A small protein offers a binder little room in which to reconcile two kinds of chemistry. Nonpolar side chains must fit together closely enough to exclude water, while polar groups drawn into the interface need partners to replace the water they lose. The site considered here, on the phosphocarrier protein HPr from Bacillota, posed both problems: its helices exposed isoleucine, leucine and alanine, and its loops carried a histidine and a glutamate.

The target sequence was: MYTQRIVIQNKTGLHARPASMLLELAQQFESEVMLFTEDEEINAKSIISILAGGITAGTEVRLEIEGRDENQAGKAISDLLHTLPD

The starting design, a 93-residue minibinder, was: SRPRRNLQAAFNVLRARYERVANGDASPEGVSILQGAFNKALDAAAKVDPSMARQYDKLKKMYGNAPVKSQEDLEDLLMIVADVLDILEQLLQ

Folding the sequences together gives this model.
């Protein structure tokens, strides 16, 4: 299992465009990709789950990735989450 | 099935209202009608796909029930409605 805590720092968080970027990237990997906040469990392979997650600037998420390609997915997704555009 | 027919009808209304607002008919009344259609489409989706009902309800609170007070709010609403229309179209297949 790949796991990392990330504070979302872009001004708008995981709204429609950043949410689509996360979805498209997560779908390239075989592993399950989950984000956890205080209130939500978010499946990064479900656009409805991402949008409904309510992730805003300053939210700490716990990234959990489990599967055959979990390390490759973890590097790619953590890089995306640290560099989300405003 | 009746839930799917209800969803198809709500989807058609939502798409039509989305197109009007996206094409510049963005009066406060037009935006309010769009938000109502959005909420009804998500309610219908929850009957077809109960496993996501909590997420649909949360989207209603975030976008359907929230006031649109700026151009940025309107752009966010239109982007979300477009995404939701795509998802609902796939659910109807």
């Amino acid at each position: 299992m790949y796991t990392q805590r990330i504070v979302i720092q872009n001004k708008t968080g995981l709204h429609a465009r950043p949410a689509s970027m996360l979805l498209e990237l997560a779908q390239q990997f075989e592993s399950e990709v989950m984000l956890f906040t205080e209130d939500e469990e978010i499946n990064a392979k479900s656009i409805i789950s991402i949008l409904a997650g309510g992730i805003t600037a300053g939210t700490e998420v716990r990234l959990e990735i489990e599967g055959r390609d979990e390390n490759q997915a973890g590097k790619a997704i953590s890089d995306l989450l640290h560099t989300l555009p405003d | 099935s009746r839930p799917r027919r209800n969803l198809q009808a709500a989807f058609n209304v939502l798409r039509a209202r989305y197109e009007r607002v996206a094409n510049g008919d963005a009066s406060p009344e037009g935006v309010s009608i769009l938000q109502g259609a959005f909420n009804k489409a998500l309610d219908a989706a929850a009957k077809v796909d109960p496993s996501m009902a909590r997420q649909y309800d949360k989207l209603k609170k975030m976008y359907g029930n929230a006031p649109v007070k700026s151009q940025e709010d309107l752009e966010d609403l239109l982007m979300i409605v477009a995404d939701v229309l795509d998802i609902l179209e796939q659910l109807l297949q």

Every structure and outcome below came from computational prediction, without experimental confirmation. The binder met HPr mainly through its third and fourth helices. Each trial made one mutation in the reference, meaning the best design up to that point.

In simulations of the complex, the L59Y variant was predicted to bind less favorably than the starting design. Leu59, in the binder's third helix, had rested against Ile48, Leu51 and Ala52 of HPr. The variant could not be placed reliably, but a bulky ring with a hydroxyl plausibly suited this aliphatic patch poorly.

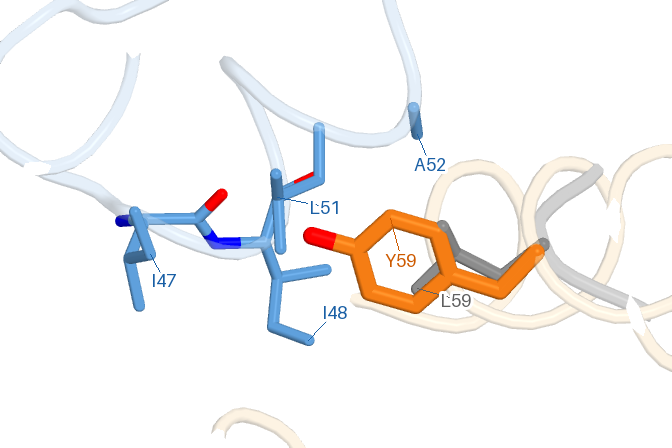
L59Y is laid onto the earlier design's pose, with the old side chain gray, the new one orange, and target Ile47, Ile48, Leu51 and Ala52 blue. The close-ups each come from a single predicted structure, whose polar contacts are dashed; the text goes by what most predictions agree on, which may be fewer bonds.

Were K58F adopted, the prediction ran, the target would be held more weakly. Binder Lys58, also in the third helix, had formed a salt bridge with target Glu40 and a hydrogen bond to the backbone of target Ala52. Phenylalanine could supply neither, a likely cause of the loss, although the variant's pose was uncertain.

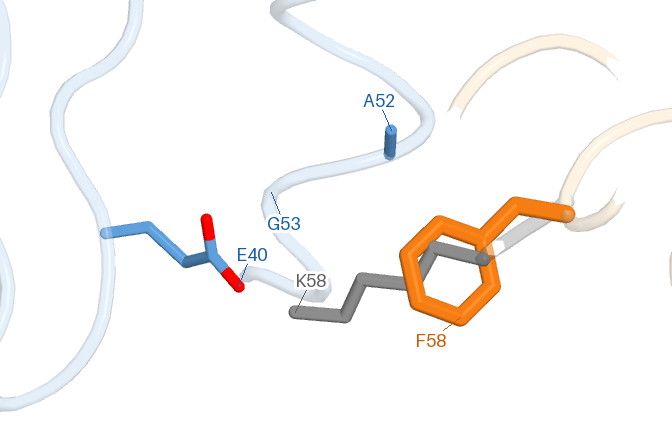
K58F is shown with target Glu40, Ala52 and Gly53.

With R54W, the modelled interaction suffered. Arg54, a turn earlier in the same binder helix, had also paired with target Glu40. No dependable pose emerged for tryptophan, whose neutral ring presumably could not replace that attraction.

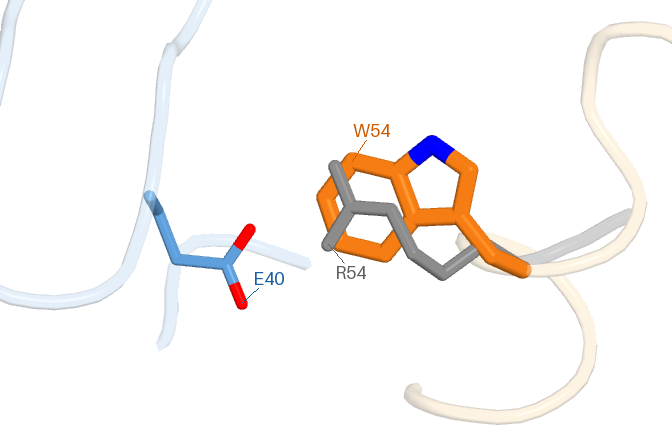
R54W is laid onto the earlier design's pose beside target Glu40.

What N6K did to predicted binding was essentially nothing. Neither asparagine nor lysine at this position in the binder's first helix kept any lasting contact with HPr, and Asn6 stayed.

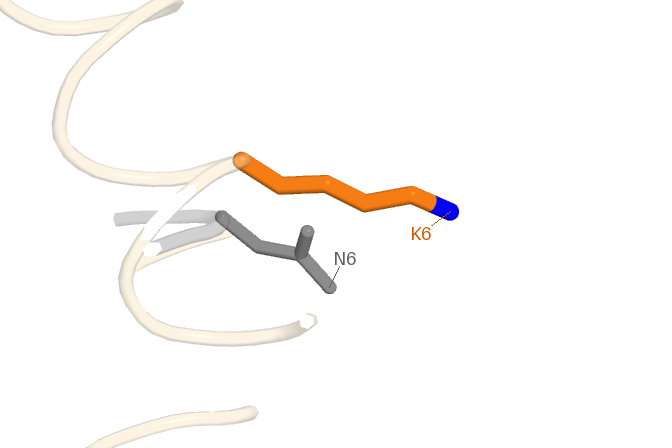
N6K is shown with no target residue near enough to draw.

The computed outcome of D76E was no real change in binding. Asp76, in the binder's fourth helix, had only grazed target His15, whereas the longer glutamate lay against it and formed a hydrogen bond. The cost of ordering and desolvating glutamate may have offset these contacts. The starting design remained the reference.

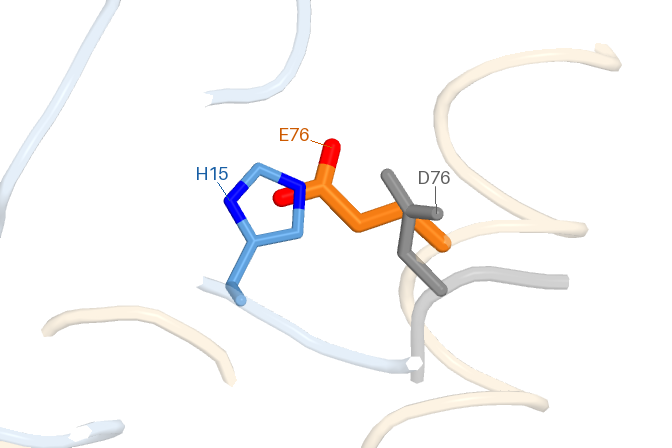
D76E is shown with target His15.

Judged against that reference, D83L conferred improved predicted binding. Asp83 of the binder's fourth helix had made only glancing contact with target Ala16, Ser20 and Leu51. Leucine settled against target Ile47, while binder Gln55 lost touch with target Ile48. Replacing a carboxylate with hydrocarbon probably suited these largely nonpolar surroundings, and the variant became the reference.

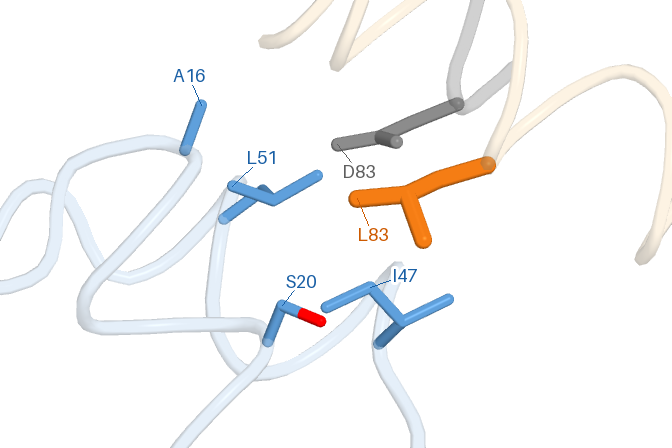
D83L is shown with target Ala16, Ser20, Ile47 and Leu51.

In simulations, the I80V variant was predicted to bind far more favorably than the reference. Binder Ile80, in the fourth helix, had touched target Ala16 and Leu51, and valine kept only Leu51. The contacts alone did not explain so large a gain, though a smaller side chain may have let the helix seat more comfortably. Val80 was carried forward with Leu83.

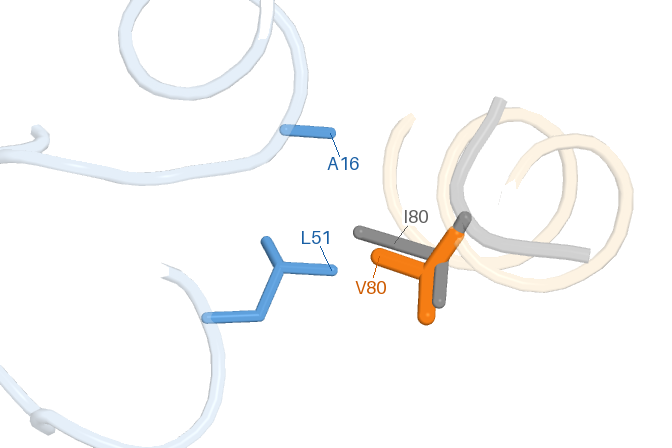
I80V is shown with target Ala16 and Leu51.

With D76S in place, HPr was expected to be held more weakly. In the current reference, binder Asp76 both hydrogen-bonded to target His15 and leaned against it. Serine preserved the bond but not the packing, suggesting that reach or negative charge also mattered, in keeping with the earlier tolerance of glutamate.

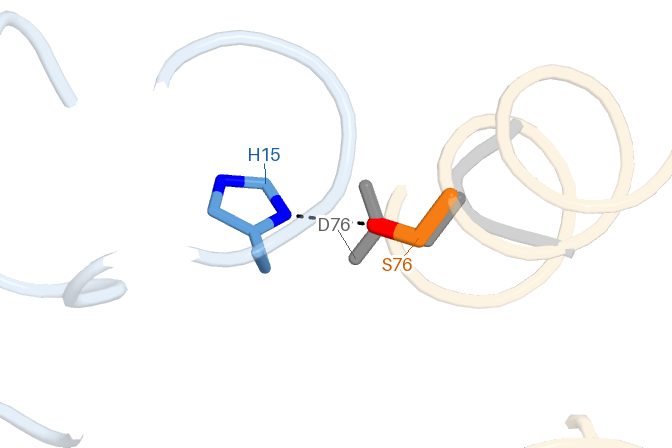
D76S is shown with target His15.

Under V84E, the predicted interaction suffered severely. Val84, in the binder's fourth helix, had merely brushed target Ile48, and the variant had no trustworthy pose. Losing so light a contact hardly accounted for the result; bringing a charge to the edge of a nonpolar interface was a likelier cause.

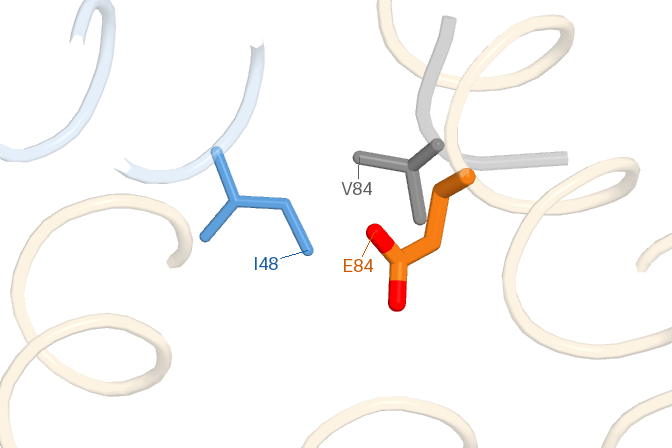
V84E is shown with target Ile48.

What K58Q did to modelled binding was reduce it sharply. Glutamine still touched target Ala52, but lacked both the hydrogen bond to that residue's backbone and the salt bridge to target Glu40. Together with K58F, this pointed to a need for lysine's ammonium group, which a neutral polar side chain apparently could not meet.

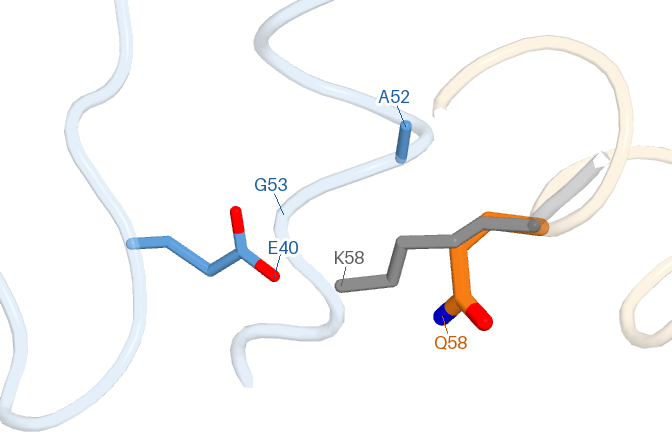
K58Q is shown with target Glu40, Ala52 and Gly53.

The outcome of L59F was a large loss of predicted binding. Where binder Leu59 had fitted among target Ile48, Leu51 and Ala52, phenylalanine yielded no reliable arrangement. Since both aromatic replacements fared poorly, the size and flatness of the ring seemed a better explanation than tyrosine's hydroxyl.

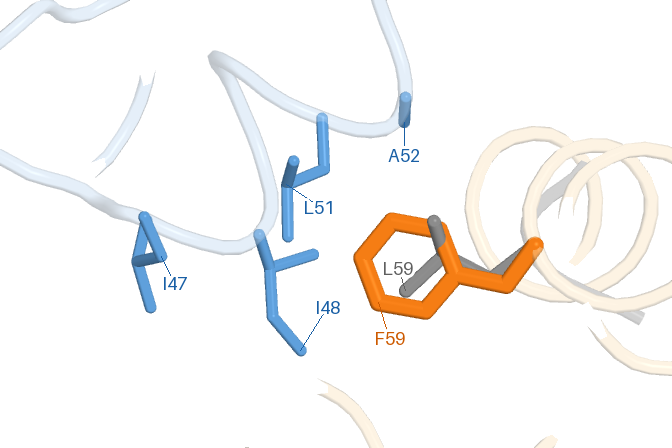
L59F is shown with target Ile47, Ile48, Leu51 and Ala52.

Compared with the reference, I87A conferred stronger computed binding. Ile87 of the binder's fourth helix had contacted target Ile47 and Ile48, and alanine retained only Ile48. Elsewhere, however, binder Leu83 gained target Ala16 and Leu51, and binder Met52 reached target Ser49. Removing bulk apparently let other parts of the interface close up. Ala87 joined Val80 and Leu83 in the reference.

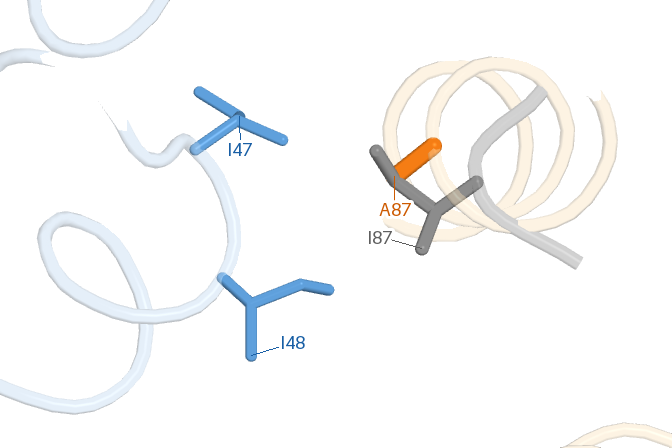
I87A is shown with target Ile47 and Ile48.

In the simulated complex, the L83Y variant was predicted to bind far less favorably. Binder Leu83 had covered target Ala16, Ile47 and Leu51. Tyrosine kept Ile47 but otherwise reached to target Ser20 and Leu23, hydrogen-bonding to target Glu24. Binder Met62 and Asp76 picked up target Leu51 and Ala16 respectively, while binder Met52 lost target Ser49. The new contacts seemingly could not compensate for leucine's fit on the nonpolar patch.

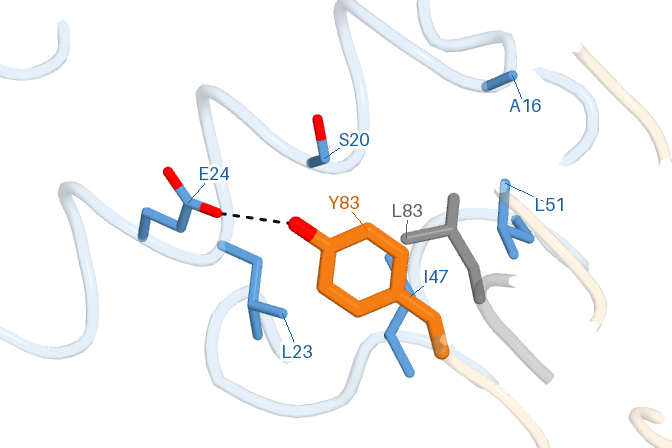
L83Y is shown with target Ala16, Ser20, Leu23, Glu24, Ile47 and Leu51.

Had R17K been adopted, HPr would by prediction have been held about equally tightly. Neither side chain at this position in the binder's first helix engaged the target consistently. Binder Leu83 lost its contact with target Leu51 at no evident cost, and the reference stood.

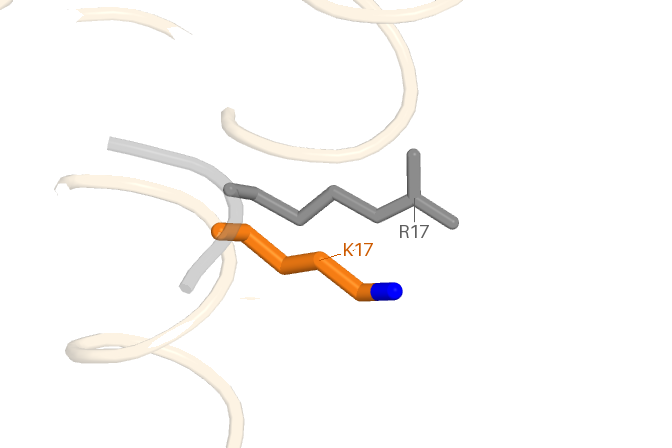
R17K is shown with no target residue near enough to draw.

With Q55E, the modelled interaction was essentially unaffected. Glutamate lay against target Ala52 as Gln55 of the binder's third helix had, suggesting that this contact depended more on their shared shape than on charge. Glutamine was retained.

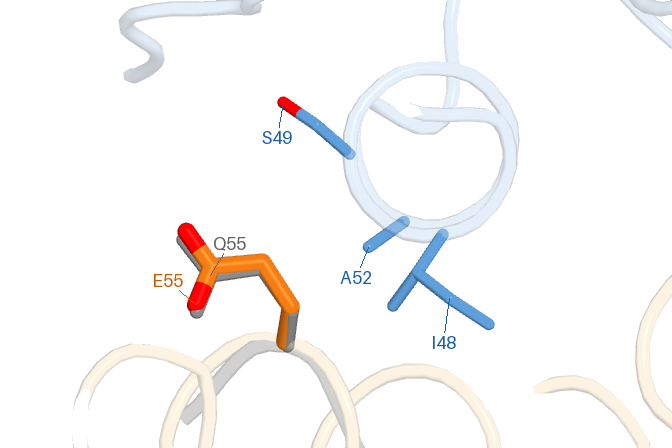
Q55E is shown with target Ile48, Ser49 and Ala52.

The effect of M52R on predicted binding was to reduce it. Met52, in a binder loop, had spanned target Ile48 and Ser49. Arginine kept only Ile48, although binder Gln55 now touched Ser49. A charged guanidinium was probably a poorer neighbor for this surface than methionine's thioether.

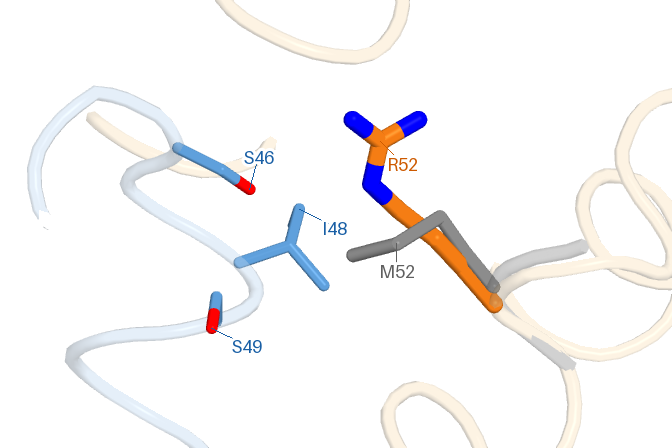
M52R is shown with target Ser46, Ile48 and Ser49.

The computed outcome of Y56I was a loss of binding. Tyr56, in the binder's third helix, had rested on target Ile48, whereas isoleucine found no stable partner. Binder Gln55 gained target Ser49 as binder Met52 lost it, and binder Leu83 parted from target Ala16 and Leu51. The longer aromatic side chain may therefore have helped to position the wider interface.

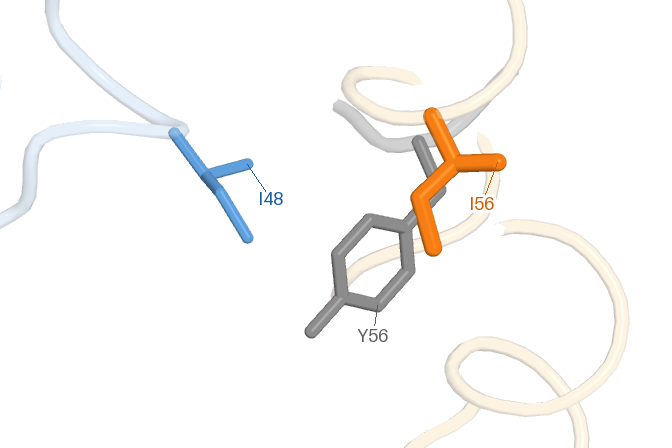
Y56I is shown with target Ile48.

The best design of the series combined I80V, D83L and I87A. It had a confidently modelled interface and ranked far above the start in predicted binding. Its sequence was: SRPRRNLQAAFNVLRARYERVANGDASPEGVSILQGAFNKALDAAAKVDPSMARQYDKLKKMYGNAPVKSQEDLEDLLMVVALVLDALEQLLQ

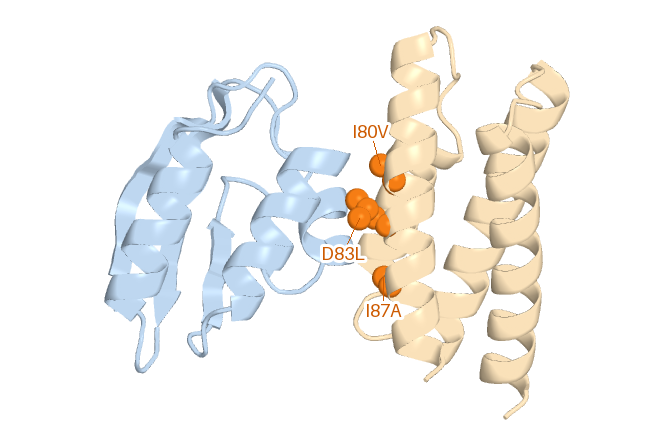
The whole final complex is shown with the target pale blue, the binder pale orange, and side chains that differ from the start as orange spheres.

The predictions favored a binder that covered HPr's Ala16, Ile47, Ile48, Leu51 and Ala52 with nonpolar side chains of carefully matched size. On the binder, that meant leucine at positions 59 and 83, compact valine at 80 and alanine at 87, with Met52 and Tyr56 against target Ile48. Binder Met62 and Met79 added packing but were never varied. Around this patch, the predictions favored complementary polar groups: positive Arg54 and Lys58 facing target Glu40, the lysine also bonding to the backbone of target Ala52, and a carboxylate at binder position 76 facing target His15.

They disfavored aromatic rings at binder positions 59 and 83, negative charge at 83 or 84, arginine at 52, a shorter branched side chain at 56, and loss of the positive charge at 54 or 58. On this surface, fit and chemical match were better guides to predicted binding than the number of contacts a side chain made.